Scientist: The target is a Uma2 family endonuclease from Actinomycetospora, possibly just one domain of it: MTTAQPWPDHLLSLDEWEALDEELVKTAELVEGVLVVSPSPGPPHQNLMWRLCAALAPQVAPDHVLVPDIDVLIDAGPPPTVRKPDVAVVRAEAFRRGGRLVPVDLLAAVEILSPGSRRTDRVAKLAEYAEGGIPHYGIVDPDGPTLTEFVLVDGAYRVVTEHRGVAPLGFGATLDLAALR

The starting design is a minibinder of 73 residues: MERRFTWDIGRFRITATIELFPDGDPDDDDAFDIELRARPKPGATRADLREFYRIVRRVMREARERAIALARQ

Structure prediction before any mutation:
């Protein structure tokens, strides 16, 4: 009887991530070399992502564009991390360049809370986005509705405020949270 | 409540974490959430990685079936 060899961890490289099937990558993130796959968001979450983009886009144009659900290479590694913020405020030049987005290409990232991503995923993403140097970060709680605004200070996010109602944001846009209902 | 299941299929090991929410409707998928974490085994080739998509989709479907069953208990 042979002893079963323990299953050793293999961390994906960035090249291996880019070799994955495109349909898989649409529903996946890469977290320190581990593939993380979640179901696609349901229609209410998708609609909120779109409504956030529609509300913010005219206010940050032409220098920035709003892009939902786009890959951002947080850390090339090894091991690499690639995240998909629900909404990204991206420099227009970087968006037109095409190719892989990196944190310096973003003015802001916004996450929309869902039951499955509330605690653990939120902590990891907050640390990752801060380490990547994204200047502004927001967490939308659709049940409030509220927006918790963070600003990057000395490599870490600090809470600016928890907005309700009309939210003037630090990157110069204003969001009416009641209209997101 | 959190439940974990593991599949060992071909050149891959895949762990599903299922979070159950008591107030959700299991028929509308708001009673649970699913996250898969997947790693290739040592020796996986580029051809194995191209097939990874089919394996992950199969595992997600099976994990969803288990999540629905758990939510209905």

Where do they meet?

Colleague: The binder's third strand pairs with a target strand running from Val34 to Val37. The binder's helix lies over the target's Glu16, Asp21, Leu24 and Pro39, while a target loop containing Pro115 and Gly116 flanks the site, with Arg118 and Asp121 nearby. All the structures and effects here are computed, and none has been confirmed by experiment.

Scientist: The first step is R50K, in the binder's helix. What does it do?

Colleague: It is computed to be favorable. Neither arginine nor lysine holds a steady contact with the target, and both are positive. Elsewhere, the binder's Arg39 stops packing against the target's Val34. The contacts don't explain the gain, but Lys50 is carried forward.

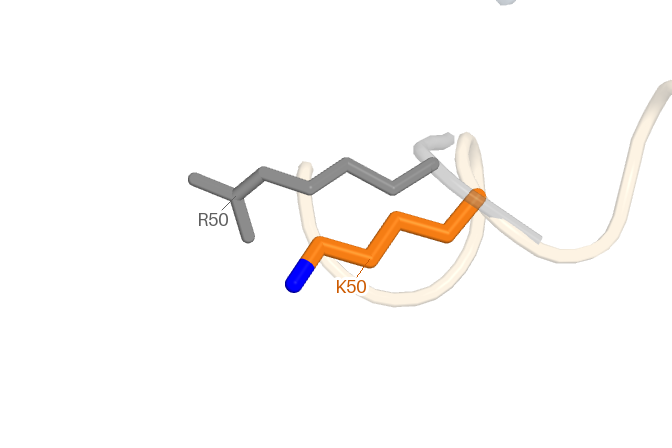
R50K, with the old side chain in gray and the new in orange; target residues, blue in these close-ups, are too distant to appear here. Here and below, any dashes link polar atoms that lie close in one sampled model; the text goes by what most predictions agree on, which may be fewer bonds.

Scientist: What about Y53I, one turn along that helix?

Colleague: This replacement is computed to be favorable, and it joins the best design so far. Isoleucine rests against the target's Asp21, Glu23 and Leu24, just as tyrosine does, and the binder's Arg37 gains contact with the target's Val34. Since the partners at position 53 are unchanged, a compact aliphatic side chain may simply fit them better than a ring.

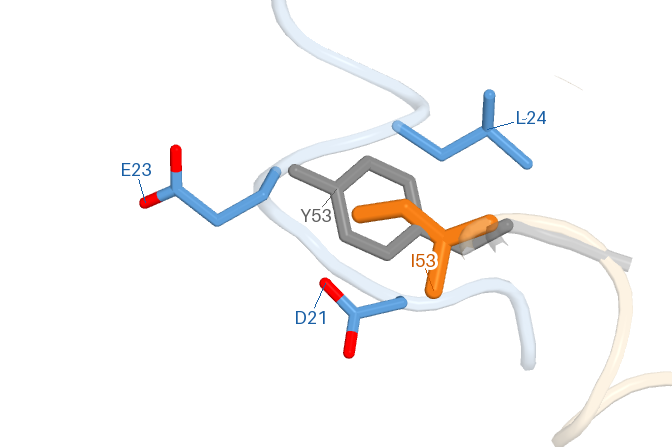
Y53I beside the target's Asp21, Glu23 and Leu24.

Scientist: And E19L in the second strand, together with R37K in the third?

Colleague: The pair is computed to be neutral, so it isn't kept. Glu19 only grazes the target's Gly116 and Arg118, and leucine similarly brushes Pro115 and Arg118. Lys37 retains arginine's charge and its packing on the target's Val34, but lets go of Val36. Either both replacements are mild or their effects cancel.

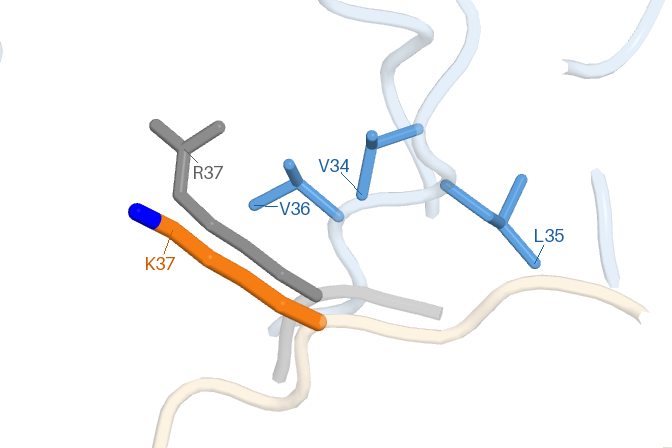
R37K with the target's Val34, Leu35 and Val36.

Scientist: Suppose the third strand takes I34M and R37Y.

Colleague: Together they are computed to be strongly unfavorable. Met34 packs on the target's Pro39, which isoleucine only skims, and Tyr37 covers the target's Val34 and Val36 as arginine does. Farther away, contacts reshuffle. The binder's Arg57 gains a salt bridge to the target's Asp21, for example, while binder residues Pro40, Phe52 and Ile53 lose the target's Leu12, Leu24 and Glu23, respectively. The new side chains may disturb how the binder sits, though neither can be blamed individually.

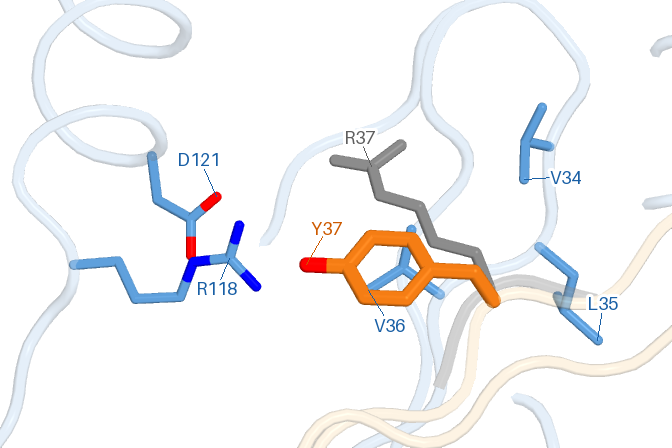
R37Y near the target's Val34, Leu35, Val36, Arg118 and Asp121.

Scientist: Back in the helix, how does I53W fare?

Colleague: It is computed to be unfavorable, so isoleucine stays. Tryptophan meets the same target residues, Asp21, Glu23 and Leu24, but the binder's neighboring Phe52 loses contact with the target's Leu20. With both tyrosine and tryptophan trailing isoleucine, I infer that a bulky ring here keeps the helix from settling as well.

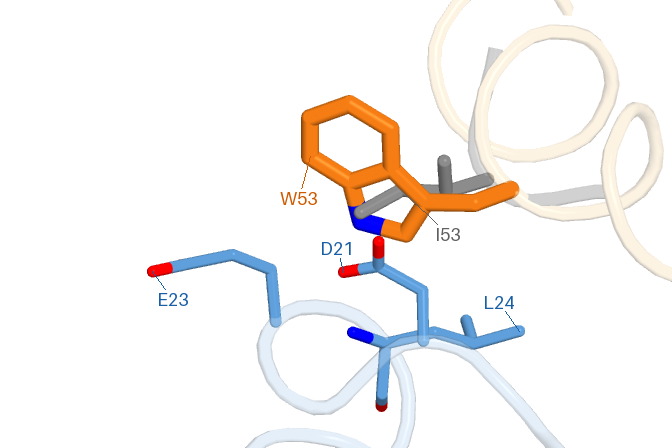
I53W against the target's Asp21, Glu23 and Leu24.

Scientist: What happens with A38I, in the third strand?

Colleague: The effect is computed to be very unfavorable. Like alanine, isoleucine makes a backbone hydrogen bond to the target's Leu35 and packs against it, and it also reaches Val37. However, the binder's Ile53 loses the target's Asp21 and Leu24, and its Val56 loses the target's Val37. The larger side chain seems to act as a wedge, gaining a local contact at the expense of the helix.

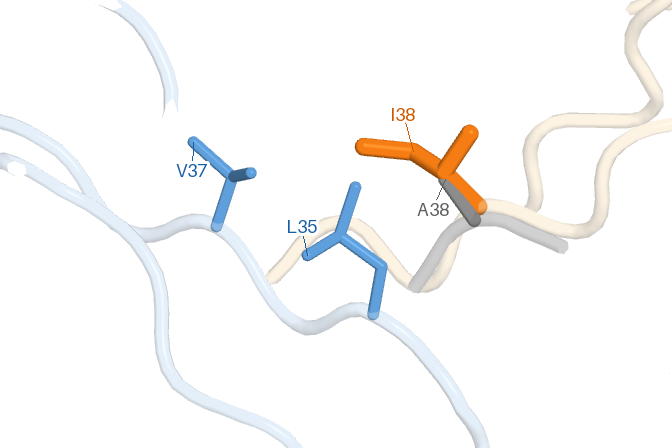
A38I next to the target's Leu35 and Val37.

Scientist: And R46Y, near the start of the helix?

Colleague: That is computed to be highly unfavorable. Arg46 has only glancing contact with the target's Asp15, Glu16 and Ala19, yet with tyrosine the binder has no reliable predicted placement. Positive charge near those acidic residues may matter even without close packing, or the ring may fit poorly.

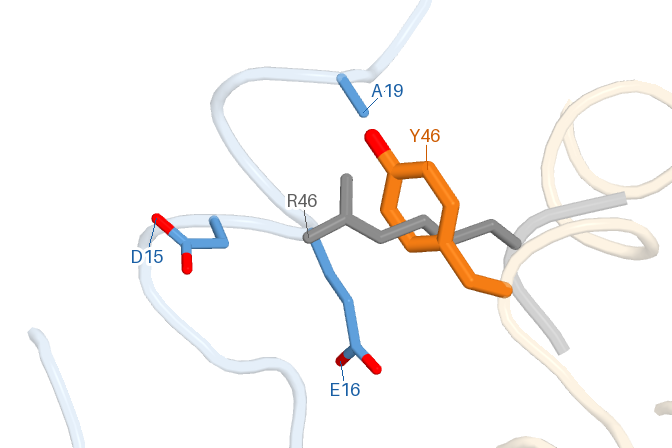
R46Y near the target's Asp15, Glu16 and Ala19.

Scientist: What does M60S do, farther along the helix?

Colleague: It too is computed to be strongly unfavorable. Methionine lies against the target's Ser38 and Pro39, whereas serine makes no lasting contact. A long, flexible, nonpolar side chain suits the face of a proline ring, and serine is probably too short and polar to cover it.

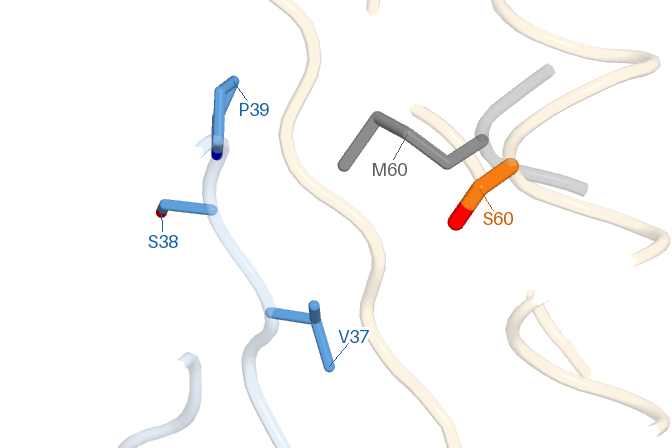
M60S with the target's Val37, Ser38 and Pro39.

Scientist: How about D30T, in the loop before the third strand?

Colleague: It is computed to make no real difference, and Asp30 remains. Neither side chain engages the target steadily, which is consistent with little resting on this particular charge.

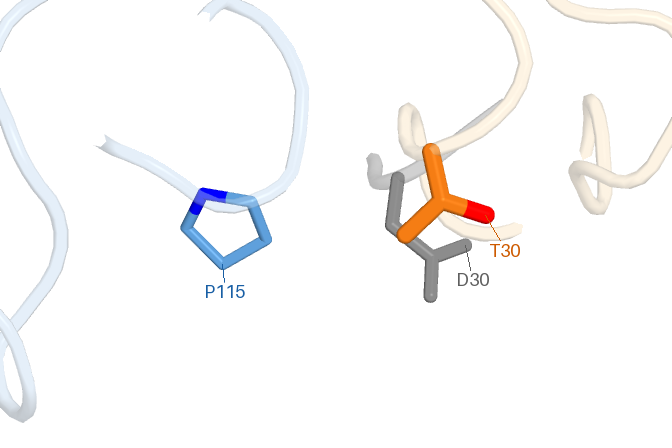
D30T and the target's Pro115.

Scientist: What about E35D, in the third strand?

Colleague: Shortening that side chain is computed to be very unfavorable. Glu35 packs on the target's Val36 and Arg118, while sitting close to the like charge of Asp121. With aspartate, the complex can't be placed with confidence, so there are no new contacts to trust. Plausibly, it keeps the repulsive charge while losing the reach needed for packing.

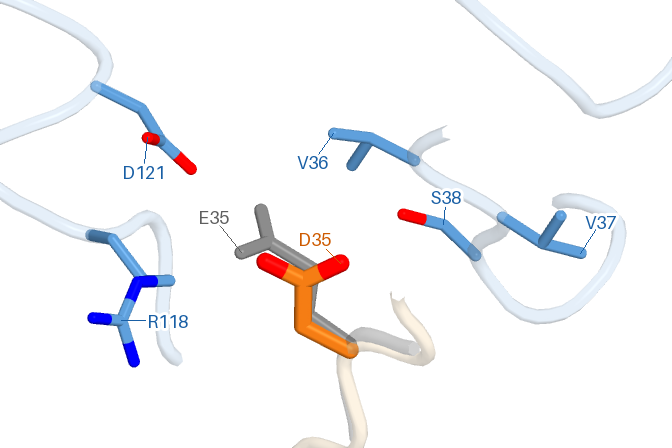
E35D among the target's Val36, Val37, Ser38, Arg118 and Asp121.

Scientist: The next step combines E19D with L36E.

Colleague: The combination is computed to be strongly unfavorable. Asp19 still brushes the target's Arg118, though no longer Gly116, and Glu36 preserves leucine's backbone hydrogen bond to the target's Val37. The binder's Arg46 gains packing on the target's Glu16, but its Phe52 and Val56 lose the target's Leu20 and Leu24, respectively. I suspect that a charge at position 36 upsets the packing between the binder's strand and helix, although this pair doesn't isolate it.

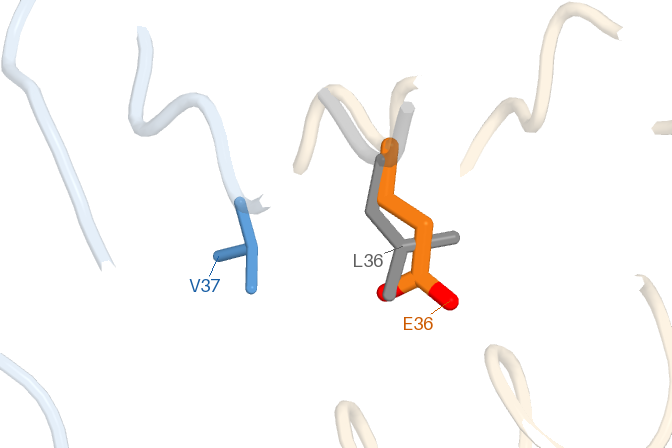
L36E opposite the target's Val37.

Scientist: Then what does L36N do alone?

Colleague: By itself it is computed to be highly unfavorable, and the binder's placement becomes uncertain. Leu36 bonds to the target's Val37 through its backbone, which asparagine could also do in principle. Both polar replacements appear in much poorer designs, suggesting that leucine's hydrophobic side chain supports the strand in its pairing position.

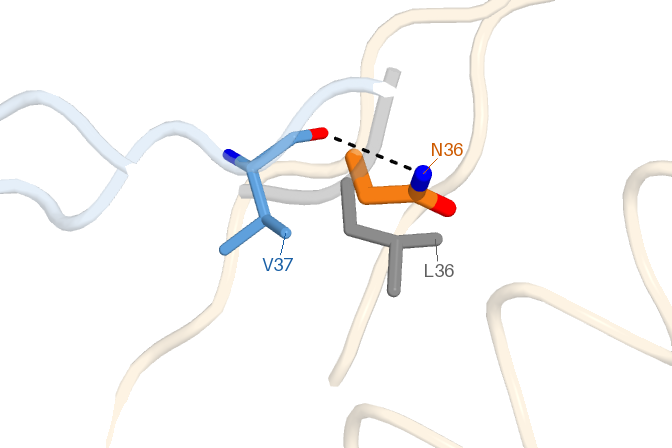
L36N opposite the target's Val37.

Scientist: And R13M, in the second strand, combined with R46Y?

Colleague: This step is computed to be very unfavorable. In the best design so far, Arg13 packs on the target's Pro8, and Arg46 skims its Asp15, Glu16 and Ala19. The variant has no dependable pose. R46Y alone already has that effect, so we learn only that Met13 doesn't rescue it.

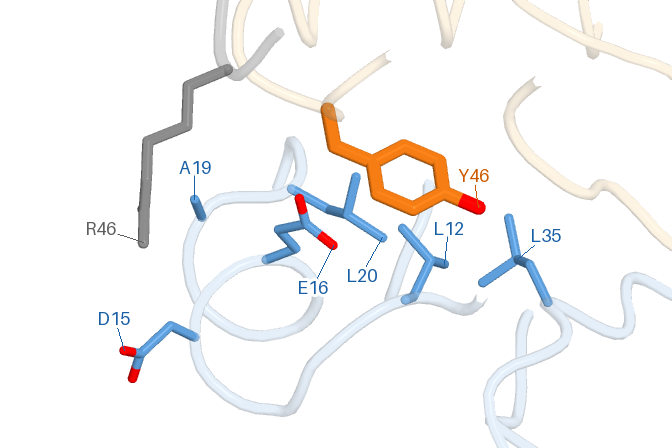
R46Y, with the variant overlaid on the earlier design's pose, near the target's Leu12, Asp15, Glu16, Ala19, Leu20 and Leu35.

Scientist: What comes of L49H, in the helix?

Colleague: Histidine there is computed to be strongly unfavorable. Leucine packs against the target's Glu16 and Leu20, while histidine holds no steady contact, and the binder shifts. Its Phe52 also loses the target's Leu20, and a salt bridge gained between its Arg39 and the target's Asp9 doesn't compensate. Leu49 looks like a hydrophobic anchor that a polar ring replaces poorly.

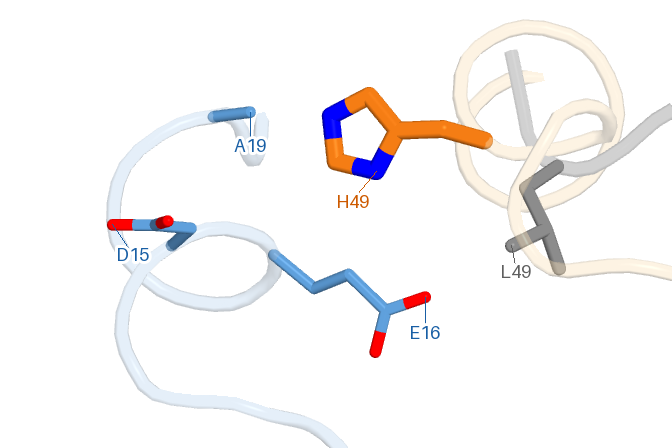
L49H, with the old binder overlaid on the new pose, beside the target's Asp15, Glu16 and Ala19.

Scientist: And F52T, a turn farther on?

Colleague: It is computed to be about neutral and isn't adopted. Phenylalanine contacts the target's Leu20, Leu24 and Leu35, while threonine keeps only Leu24. The contacts don't explain why that loss costs so little, but the ring appears dispensable. That also warns against blaming the earlier setbacks on Phe52's lost contacts alone.

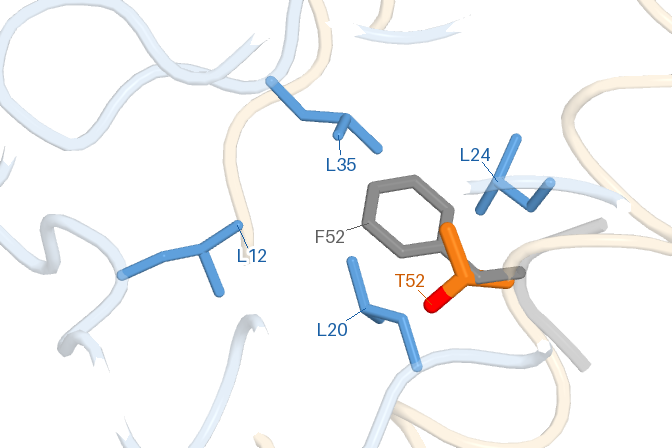
F52T with the target's Leu12, Leu20, Leu24 and Leu35.

Scientist: What about E35Q in the third strand, along with F52L in the helix?

Colleague: These replacements are computed to be favorable, and both enter the best design so far. Gln35 keeps glutamate's packing on the target's Val36, gives up Arg118, and forms a hydrogen bond to Asp121. Leu52 keeps the target's Leu24 and Leu35 but not Leu20. Elsewhere, the binder's Arg39 gains a salt bridge to the target's Asp9, and its Met60 loses the target's Ser38. Trading an acid beside Asp121 for a neutral amide of similar length is an appealing explanation, but the credit belongs to the pair.

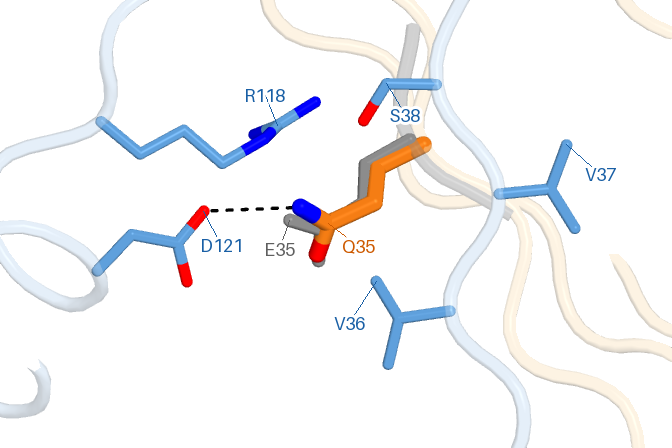
E35Q among the target's Val36, Val37, Ser38, Arg118 and Asp121.

Scientist: How do D28S, in the loop, and R64Q, in the helix, fare together?

Colleague: They are computed to leave things essentially unchanged, so neither is kept. Position 28 has no steady target contact either way. Arg64 has none either, and glutamine just grazes the target's Pro39. The binder's Met60 regains the target's Ser38, while its Arg39 loses the salt bridge to Asp9. Both positions seem peripheral.

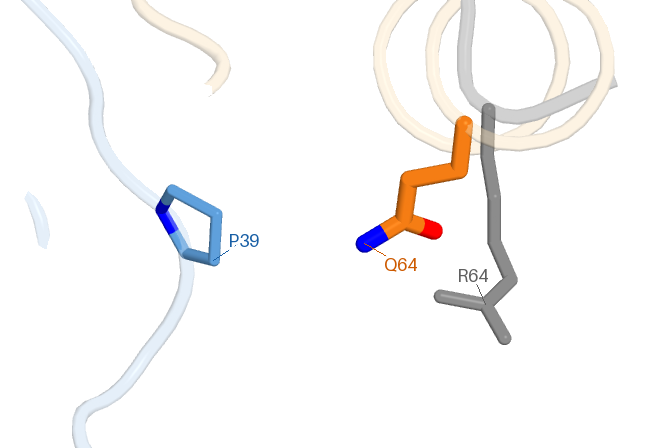
R64Q near the target's Pro39.

Scientist: And I34V with Q35L, side by side in the third strand?

Colleague: This pair is computed to be neutral and isn't carried forward. Val34 lightly touches the target's Val37, Ser38 and Pro39, as isoleucine does, but no longer Arg118. Leu35 gives up the hydrogen bond to the target's Asp121 and packs on Val36 and Ser38. The binder's Phe21 and Arg37 also lose the target's Pro115 and Val36, respectively. So that hydrogen bond seems replaceable, and what may matter at position 35 is adequate reach without a negative charge.

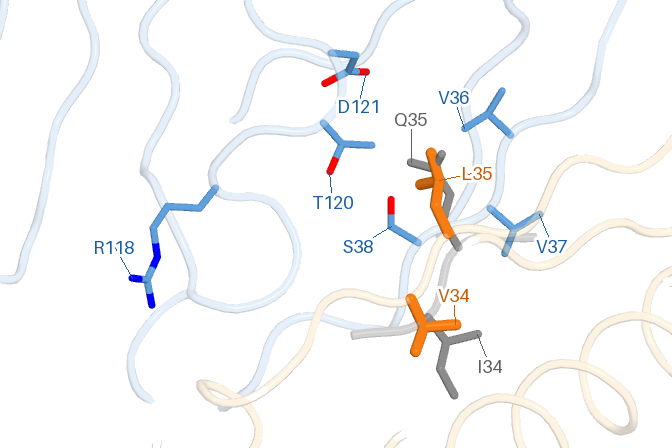
Q35L and I34V with the target's Val36, Val37, Ser38, Arg118, Thr120 and Asp121.

Scientist: Which design comes out best overall?

Colleague: The one carrying E35Q, R50K, F52L and Y53I: MERRFTWDIGRFRITATIELFPDGDPDDDDAFDIQLRARPKPGATRADLKELIRIVRRVMREARERAIALARQ

It is computed to be far more favorable than the starting design, and its predicted interface is confident.

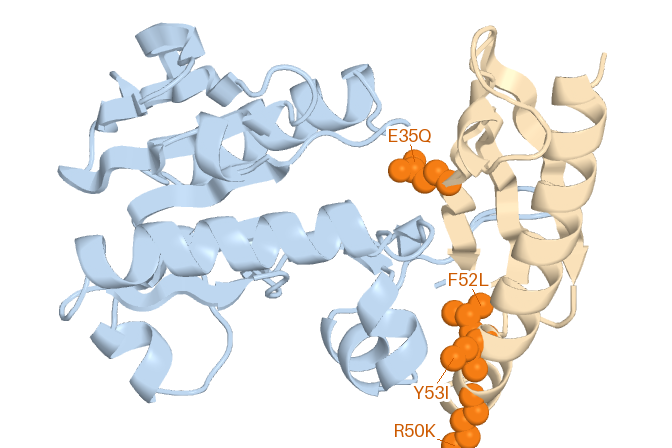
The whole final complex, with the target in pale blue, the binder in pale orange and the side chains that differ from the start as orange spheres.

Scientist: So what does this target want from a binder?

Colleague: The predictions favor a paired strand with a closely seated helix beside it. The binder's Leu36, Ala38 and Pro40 make backbone hydrogen bonds to the target's Val37, Leu35 and His10, respectively. Position 36 does best hydrophobic and position 38 small. At position 35, an uncharged side chain that reaches the target's Val36 seems suitable, such as glutamine beside Asp121.

Along the binder's helix, they favor Leu49 against the target's Glu16 and Leu20, a compact isoleucine at position 53 against Leu24, and Met60 reaching Pro39. The binder's Val56 adds nonpolar packing, and position 52 can do without a ring. Around the edge, arginine is preferred to tyrosine at position 46, near the target's Asp15 and Glu16. The final model also pairs the binder's Arg39 with the target's Asp9, and its Glu2, Glu19 and Asp33 with the target's Arg118, though no step isolates those salt bridges.

The predictions argue against extra bulk at binder positions 38 and 53, polar replacements at 36, 49 and 60, and a short acid at 35. A new contact is of little use if it unseats the rest of the interface.